The target is the sulfate transporter/antisigma-factor antagonist STAS from Planctomycetaceae.

Target sequence: MARHLKIFSVEKAAPHLYVTPNGQGASFRYADLQMESNYVRTLVADAKCPYLIIDLSNMTYFGSEFIGALITLGREKKNRGGKVAICAANDNMYDVLKGMSLFKLWPYYASREEAVAAFAAD

Starting nanobody, numbered sequentially along the chain: QVQLQESGGGLVQPGGSLRLSCAASGRISSGDMYSWFRQAPGKEREFVAVAIVFWDIEFYADSVQGRFTVSRDDAKNTVYLQMNSLKPEDTAVYYCAIGRPGGSGRLFSYWGQGTQVTVSS

The predicted pose of the binder on its target:
Amino acid sequence: MARHLKIFSVEKAAPHLYVTPNGQGASFRYADLQMESNYVRTLVADAKCPYLIIDLSNMTYFGSEFIGALITLGREKKNRGGKVAICAANDNMYDVLKGMSLFKLWPYYASREEAVAAFAAD
Amino acid sequence: QVQLQESGGGLVQPGGSLRLSCAASGRISSGDMYSWFRQAPGKEREFVAVAIVFWDIEFYADSVQGRFTVSRDDAKNTVYLQMNSLKPEDTAVYYCAIGRPGGSGRLFSYWGQGTQVTVSS
């Protein structure tokens, strides 16, 4: 059964999986975040899309719960031998993630298109 | 308001171990991140480890992955950093921090005074 997601937008375009969190603030229910994150993690586990692209273009604010969700998704893909990229963060979000050294594990690109190009040059 | 007090630093030989503690004096919510940073003389402060309460997960800088473990004791409002297989490049002042990342660009809101760790060859 196809899931209607409120927090994440997911697009499969093999070999890429695009995950776009839609967070304009902390107005969602934590149970919904947990449920959607677990569902998206099952999609990330699918070997048909070895490249995960986490697109932050629709995030203007997030708390530790979103940062944790992104970490769990990236770990799921990496544990299955895939690759992860993060893209399109605004300046504030970029600074937070860079300050946590996240980009040393998963490379950052300005756009989806740049992430795709980088994976193609692999 | 949260006040943080680190302890457990000291001088240790390469390959040795230390356990740092960070006691928090205020209430800590499930939305917080409990983290450790370090700063060597003449260098920028760098991230070491974080415990993310909501997901009950930990995340580490590459340079310490597999050697350091962050943990917490919620009953004591205390965060720990267990440091094993220490190397001279781990020499730094270690800071405990608790924060809520947000739209302001601030990574963490509350910081301790720091504790010195020296790994002497």

All structures and binding changes described here are computational predictions, not experimental observations.

## Candidate 1: positions 58 and 59

The predicted consequence of p.Glu58Trp + p.Phe59Asp is a large loss of binding. In the starting nanobody, our first baseline, Phe59 of CDR2 rests against target Ile71, Leu102 and Leu105, while the Glu58 backbone hydrogen-bonds to target Arg75. The variant cannot be placed reliably. Burying a carboxylate in that hydrophobic patch is probably costly, though the tryptophan may contribute.

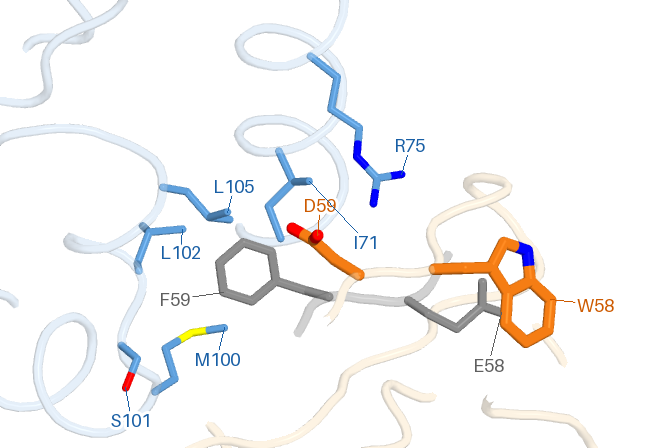
The p.Glu58Trp + p.Phe59Asp site near target Ile71, Arg75, Leu102 and Leu105, with old side chains gray, new ones orange and target residues blue. Throughout, dashed lines are the polar contacts of just the one model drawn; only those that persist from model to model count as bonds in the text.

## Candidate 2: positions 54 and 103

With p.Phe54His + p.Gly103Leu, modelled recognition is far poorer. Binder Phe54 originally meets target Tyr30 and Glu65, and Gly103 in CDR3 grazes target Tyr61. Again no trustworthy pose emerges, so contacts cannot tell us which mutation matters.

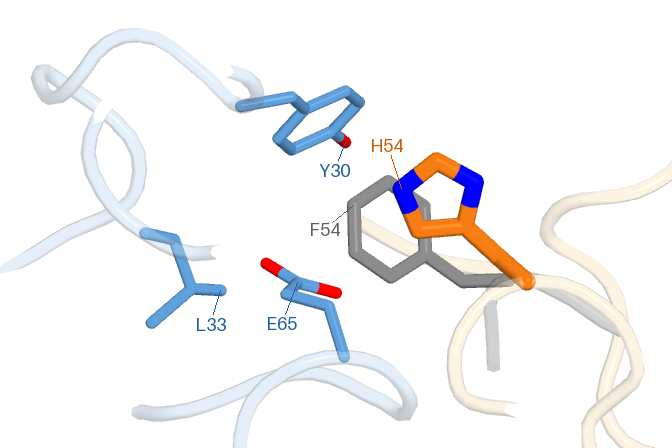
The p.Phe54His mutation, overlaid on the earlier pose beside target Tyr30, Leu33 and Glu65.

## Candidate 3: positions 52 and 105

After p.Ile52Phe + p.Gly105Leu, computed binding moves upward, and both mutations enter the baseline. Binder Phe52 keeps the isoleucine's contacts with target Ser64, Ile67 and Gly68 and also reaches Ile71. A helical glycine leaves room on the target surface, which plausibly suits a ring. Binder Leu105 trades a backbone hydrogen bond to target Asn92 for packing against it. Either mutation could contribute.

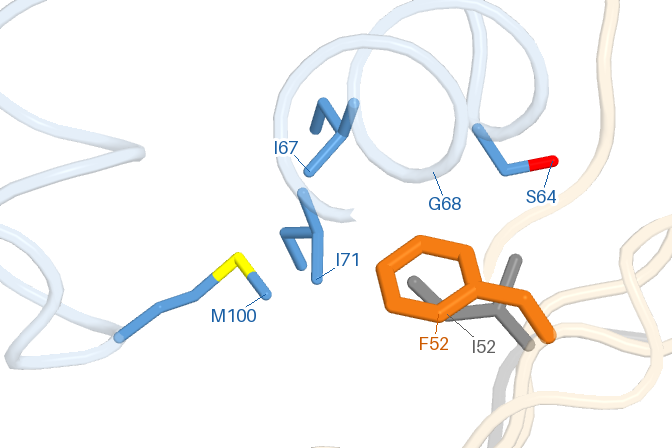
The p.Ile52Phe mutation among target Ser64, Ile67, Gly68 and Ile71.

## Candidate 4: positions 31, 54 and 59

The p.Gly31Leu + p.Phe54Leu + p.Phe59Trp variant is predicted to bind better and becomes the baseline. Binder Trp59 retains the hydrophobic patch and adds packing and hydrogen bonds at target Met100 and Ser101, bonding to their backbone. Its indole offers a donor that phenylalanine lacks. In CDR1, Leu31 picks up target Tyr30, which binder Leu54 now only brushes. The three effects are not separated here.

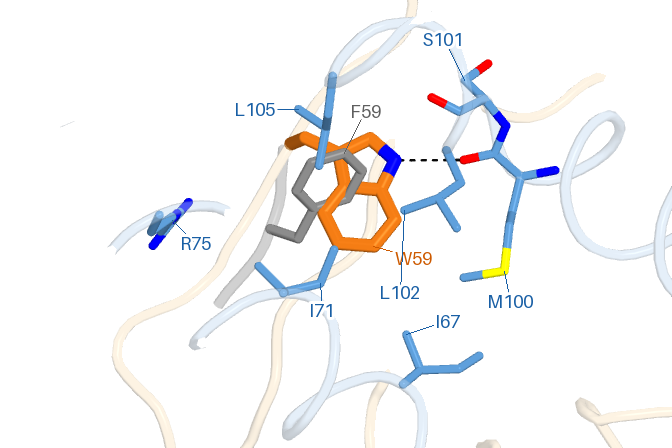
The p.Phe59Trp mutation beside target Ile71, Met100, Ser101, Leu102 and Leu105.

## Candidate 5: positions 57, 103 and 105

With p.Ile57Thr + p.Gly103Asn + p.Leu105Gly, we get a weaker predicted binder than the baseline. Binder Ile57 lies against target Ile71 and Arg75, whereas threonine offers only a hydrogen bond to that arginine. Contact with target Tyr61 largely passes from binder position 105 to Asn103. Losing nonpolar cover over the target helix may explain the decline.

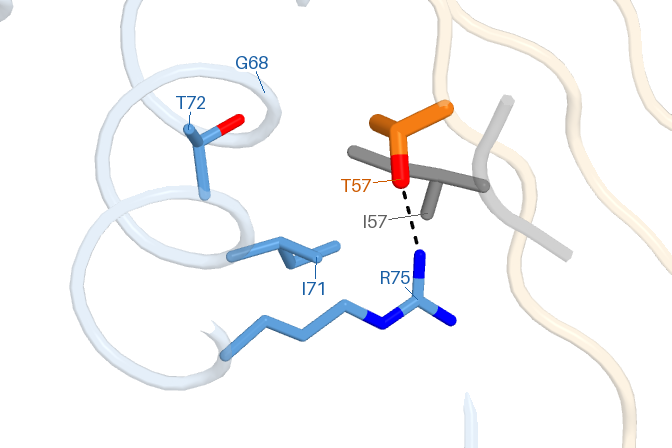
The p.Ile57Thr mutation facing target Gly68, Ile71, Thr72 and Arg75.

## Candidate 6: positions 103 and 105

For p.Gly103Ser + p.Leu105Gly, the computed result is a large loss. Removing binder Leu105 gives up contact with target Tyr61 and a backbone hydrogen bond to target Asn92, while Ser103 hardly engages. Binder Tyr60 and Asp62 also lose polar links to target Lys104, so the damage may extend beyond CDR3.

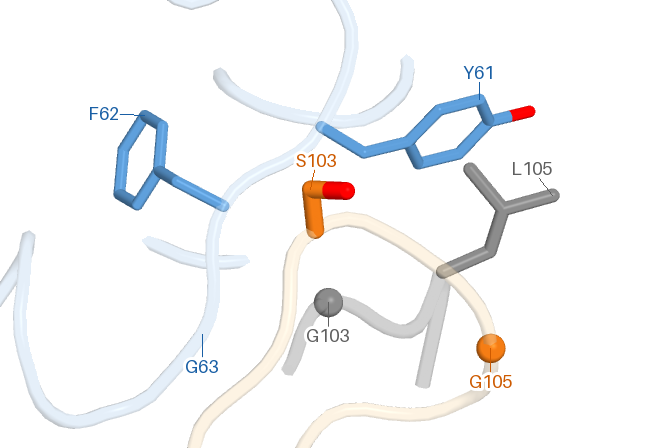
The p.Gly103Ser + p.Leu105Gly site near target Tyr61, Phe62 and Gly63, with the old binder overlaid on the new pose.

## Candidate 7: positions 99 and 101

In the p.Gly99Val + p.Pro101Asn variant, predicted recognition is much poorer. Binder Val99 reaches target Met100, and Asn101 replaces proline's packing against target Glu65 with hydrogen bonds to that residue and the Ser64 backbone. But the pose shifts, and binder Leu31, Met33 and Phe47 lose contacts. Replacing both a glycine and a proline may reshape CDR3 enough to outweigh the new bonds.

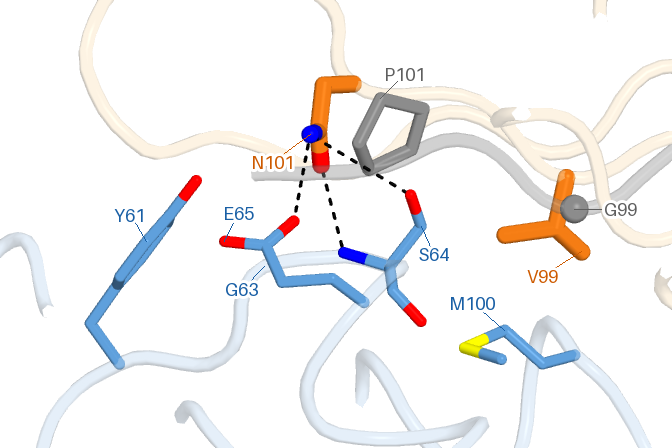
The p.Gly99Val + p.Pro101Asn site near target Ser64, Glu65 and Met100, with the old binder overlaid on the new pose.

## Candidate 8: positions 56 and 59

Modelled binding falls after p.Asp56Gly + p.Trp59Phe. Binder Phe59 still covers the hydrophobic patch but cannot make the indole's hydrogen bonds. Position 56 loses its backbone bond to target Arg75, perhaps because glycine loosens the loop, and links to target Lys104 disappear. Any of these losses could matter.

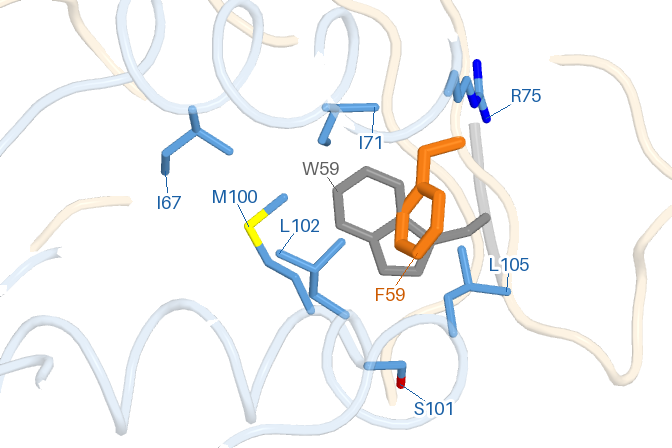
The p.Trp59Phe mutation near target Ile71, Arg75, Met100 and Ser101.

## Candidate 9: positions 31 and 107

The p.Leu31Asp + p.Leu107Met variant is expected to bind far worse. Binder Leu107 nestles among target Phe62, Gly63, Ile67, Val96 and Met100. Methionine loses Phe62 and Gly63, suggesting that branched leucine fits this surface better. However, binder Asp31 also drops the backbone bond to target Ser64 and introduces a charge, so the cause is uncertain.

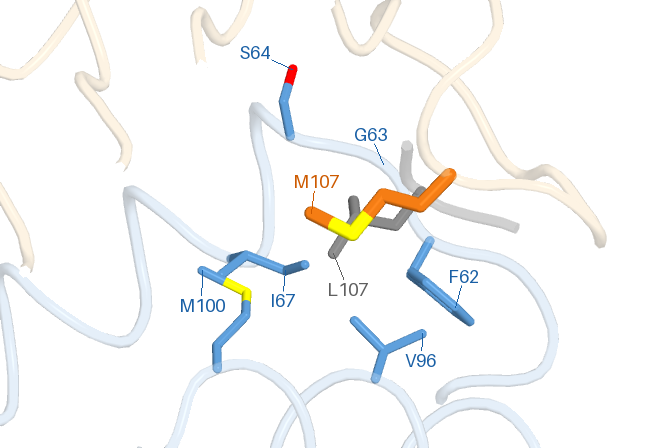
The p.Leu107Met mutation among target Phe62, Gly63, Ile67, Val96 and Met100.

## Candidate 10: positions 57, 100 and 107

Combining p.Ile57Gln + p.Arg100Ile + p.Leu107Pro gives a weaker predicted binder. Like threonine earlier, binder Gln57 hydrogen-bonds to target Arg75 but abandons Ile71. Binder Ile100 keeps part of the backbone bonding to target Ser64, and Pro107 reaches only target Ile67 and Val96. Reduced hydrophobic coverage is a reasonable explanation.

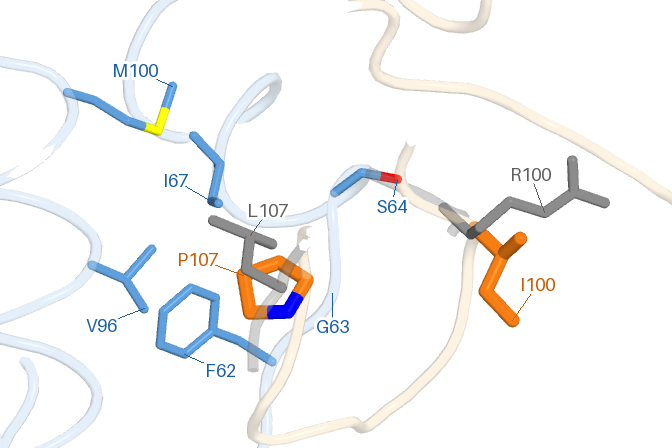
The p.Arg100Ile + p.Leu107Pro mutations near target Ser64, Ile67, Val96 and Met100.

## Candidate 11: positions 59 and 103

The modelled effect of p.Trp59Ile + p.Gly103Val is a large loss. Of tryptophan's partners, binder Ile59 retains only target Leu105, with no hydrogen bonds. Binder Val103 gains contact with target Tyr61, apparently too little compensation. Position 59 seems to need a ring's breadth as well as hydrophobicity.

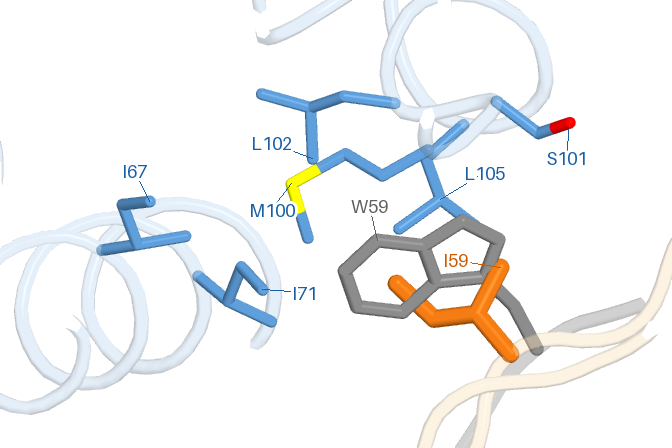
The p.Trp59Ile mutation beside target Ile71, Met100, Leu102 and Leu105.

## Candidate 12: positions 31, 59 and 105

With p.Leu31Gly + p.Trp59Phe + p.Leu105Gly, predicted recognition is about the same, and the baseline stays. These reversions remove the indole's hydrogen bonds and the leucines' contacts with target Tyr30 and Tyr61. Meanwhile, binder Leu54 settles against target Tyr30 and Gln34, and binder Val50 against target Met100. That may compensate, and it suggests none of the replaced side chains is indispensable.

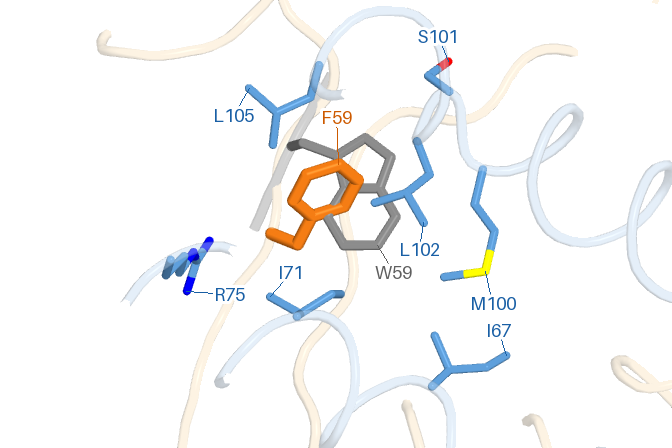
The p.Trp59Phe mutation with target Ile71, Met100, Ser101, Leu102 and Leu105.

## Candidate 13: positions 101 and 105

After p.Pro101His + p.Leu105Gly, computed binding rises, making this the baseline. The mutated residues' contacts do not explain it: binder His101 only skims target Ser64 and Glu65, where proline pressed against Glu65, and Gly105 has no lasting partner. Elsewhere, binder Asp32 gains a hydrogen bond to target Ser64, and the Leu54 backbone one to target Tyr30, as binder Leu31 releases both. The benefit may be indirect.

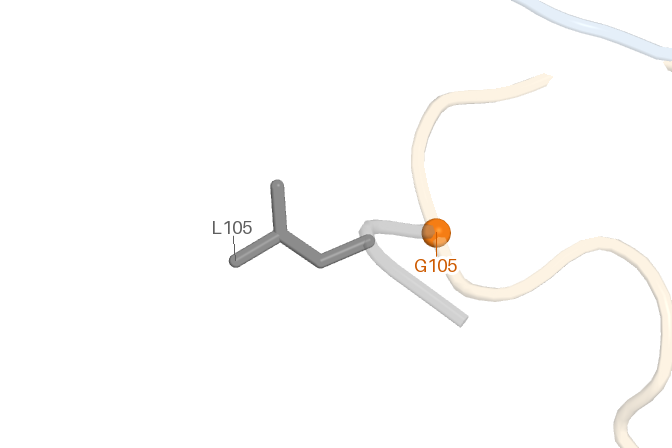
The p.Leu105Gly site, with the old binder overlaid on the new pose and no target residue near enough to draw.

## Candidate 14: positions 33 and 104

The p.Met33Asn + p.Ser104Phe variant is predicted to bind worse. Binder Met33 lies against target Ser64, Ile67 and Met100, whereas asparagine only hydrogen-bonds to the serine. Binder Phe104 keeps target Tyr61 and adds Ala26, but that extra contact probably cannot repay the loss of central hydrophobic packing.

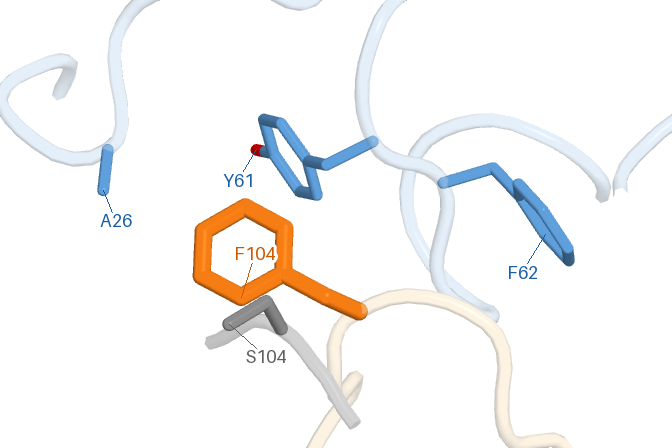
The p.Ser104Phe mutation near target Ala26, Tyr61 and Phe62.

## Candidate 15: positions 55 and 59

With p.Trp55Tyr + p.Trp59Phe, the modelled binder is far weaker than the baseline. Binder Tyr55 preserves the hydrogen bond to the target Glu65 backbone and adds one to Ser37, but loses target Tyr30 and Gln34. Binder Phe59 loses target Arg75, Trp106 and the bond to the Met100 backbone. Since Phe59 is tolerated in candidate 12, the smaller ring at 55 may matter considerably, though it is never tested alone.

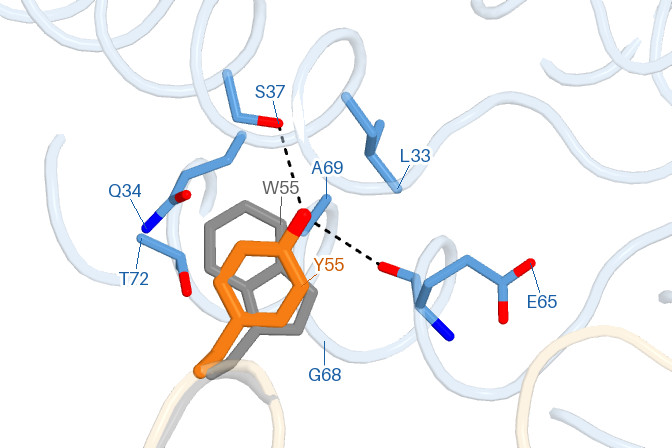
The p.Trp55Tyr mutation among target Gln34, Ser37, Glu65, Gly68 and Ala69.

## What this target wants

The best design is candidate 13, carrying p.Gly31Leu + p.Ile52Phe + p.Phe54Leu + p.Phe59Trp + p.Pro101His. It is predicted to bind far better than the start, with a confidently modelled interface.

Final sequence: QVQLQESGGGLVQPGGSLRLSCAASGRISSLDMYSWFRQAPGKEREFVAVAFVLWDIEWYADSVQGRFTVSRDDAKNTVYLQMNSLKPEDTAVYYCAIGRHGGSGRLFSYWGQGTQVTVSS

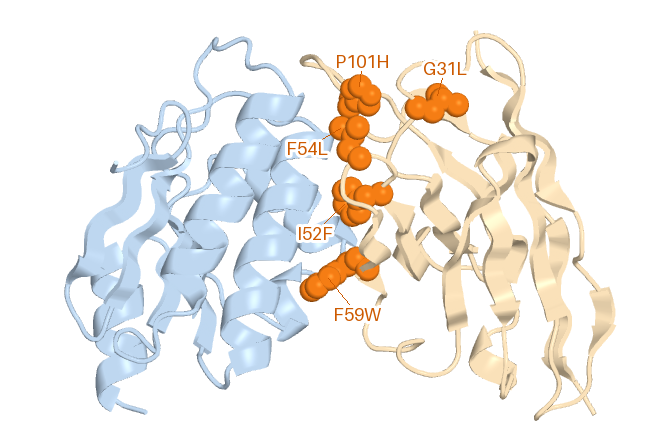
The whole final complex, with the target pale blue, the binder pale orange and side chains that differ from the start as orange spheres.

The predictions favor a broad, aromatic CDR2 face. Binder Phe52 covers target Ile67, Gly68 and Ile71. Binder Trp55 bridges the target helices bearing Gln34 and Glu65, and Trp59 spans target Ile71, Leu102, Leu105 and Trp106. Both indoles also hydrogen-bond to target backbone, although phenylalanine can serve at 59 in some settings.

Around these rings, the predictions favor nonpolar binder residues: Met33 against target Ile67 and Met100, Ile57 against target Ile71, and Leu107 against target Gly63 and Ile67. Hydrogen bonds to target Ser64, Glu65 and Arg75 complete the interface, while the value of leucine at binder positions 31 and 105 depends on context.

Every candidate combines mutations, so single-position rules remain inferences. Still, the predictions argue against a charged or aliphatic residue at binder position 59, shrinking both tryptophans together, replacing Leu107, or trading hydrophobic packing at 33 or 57 for a hydrogen bond.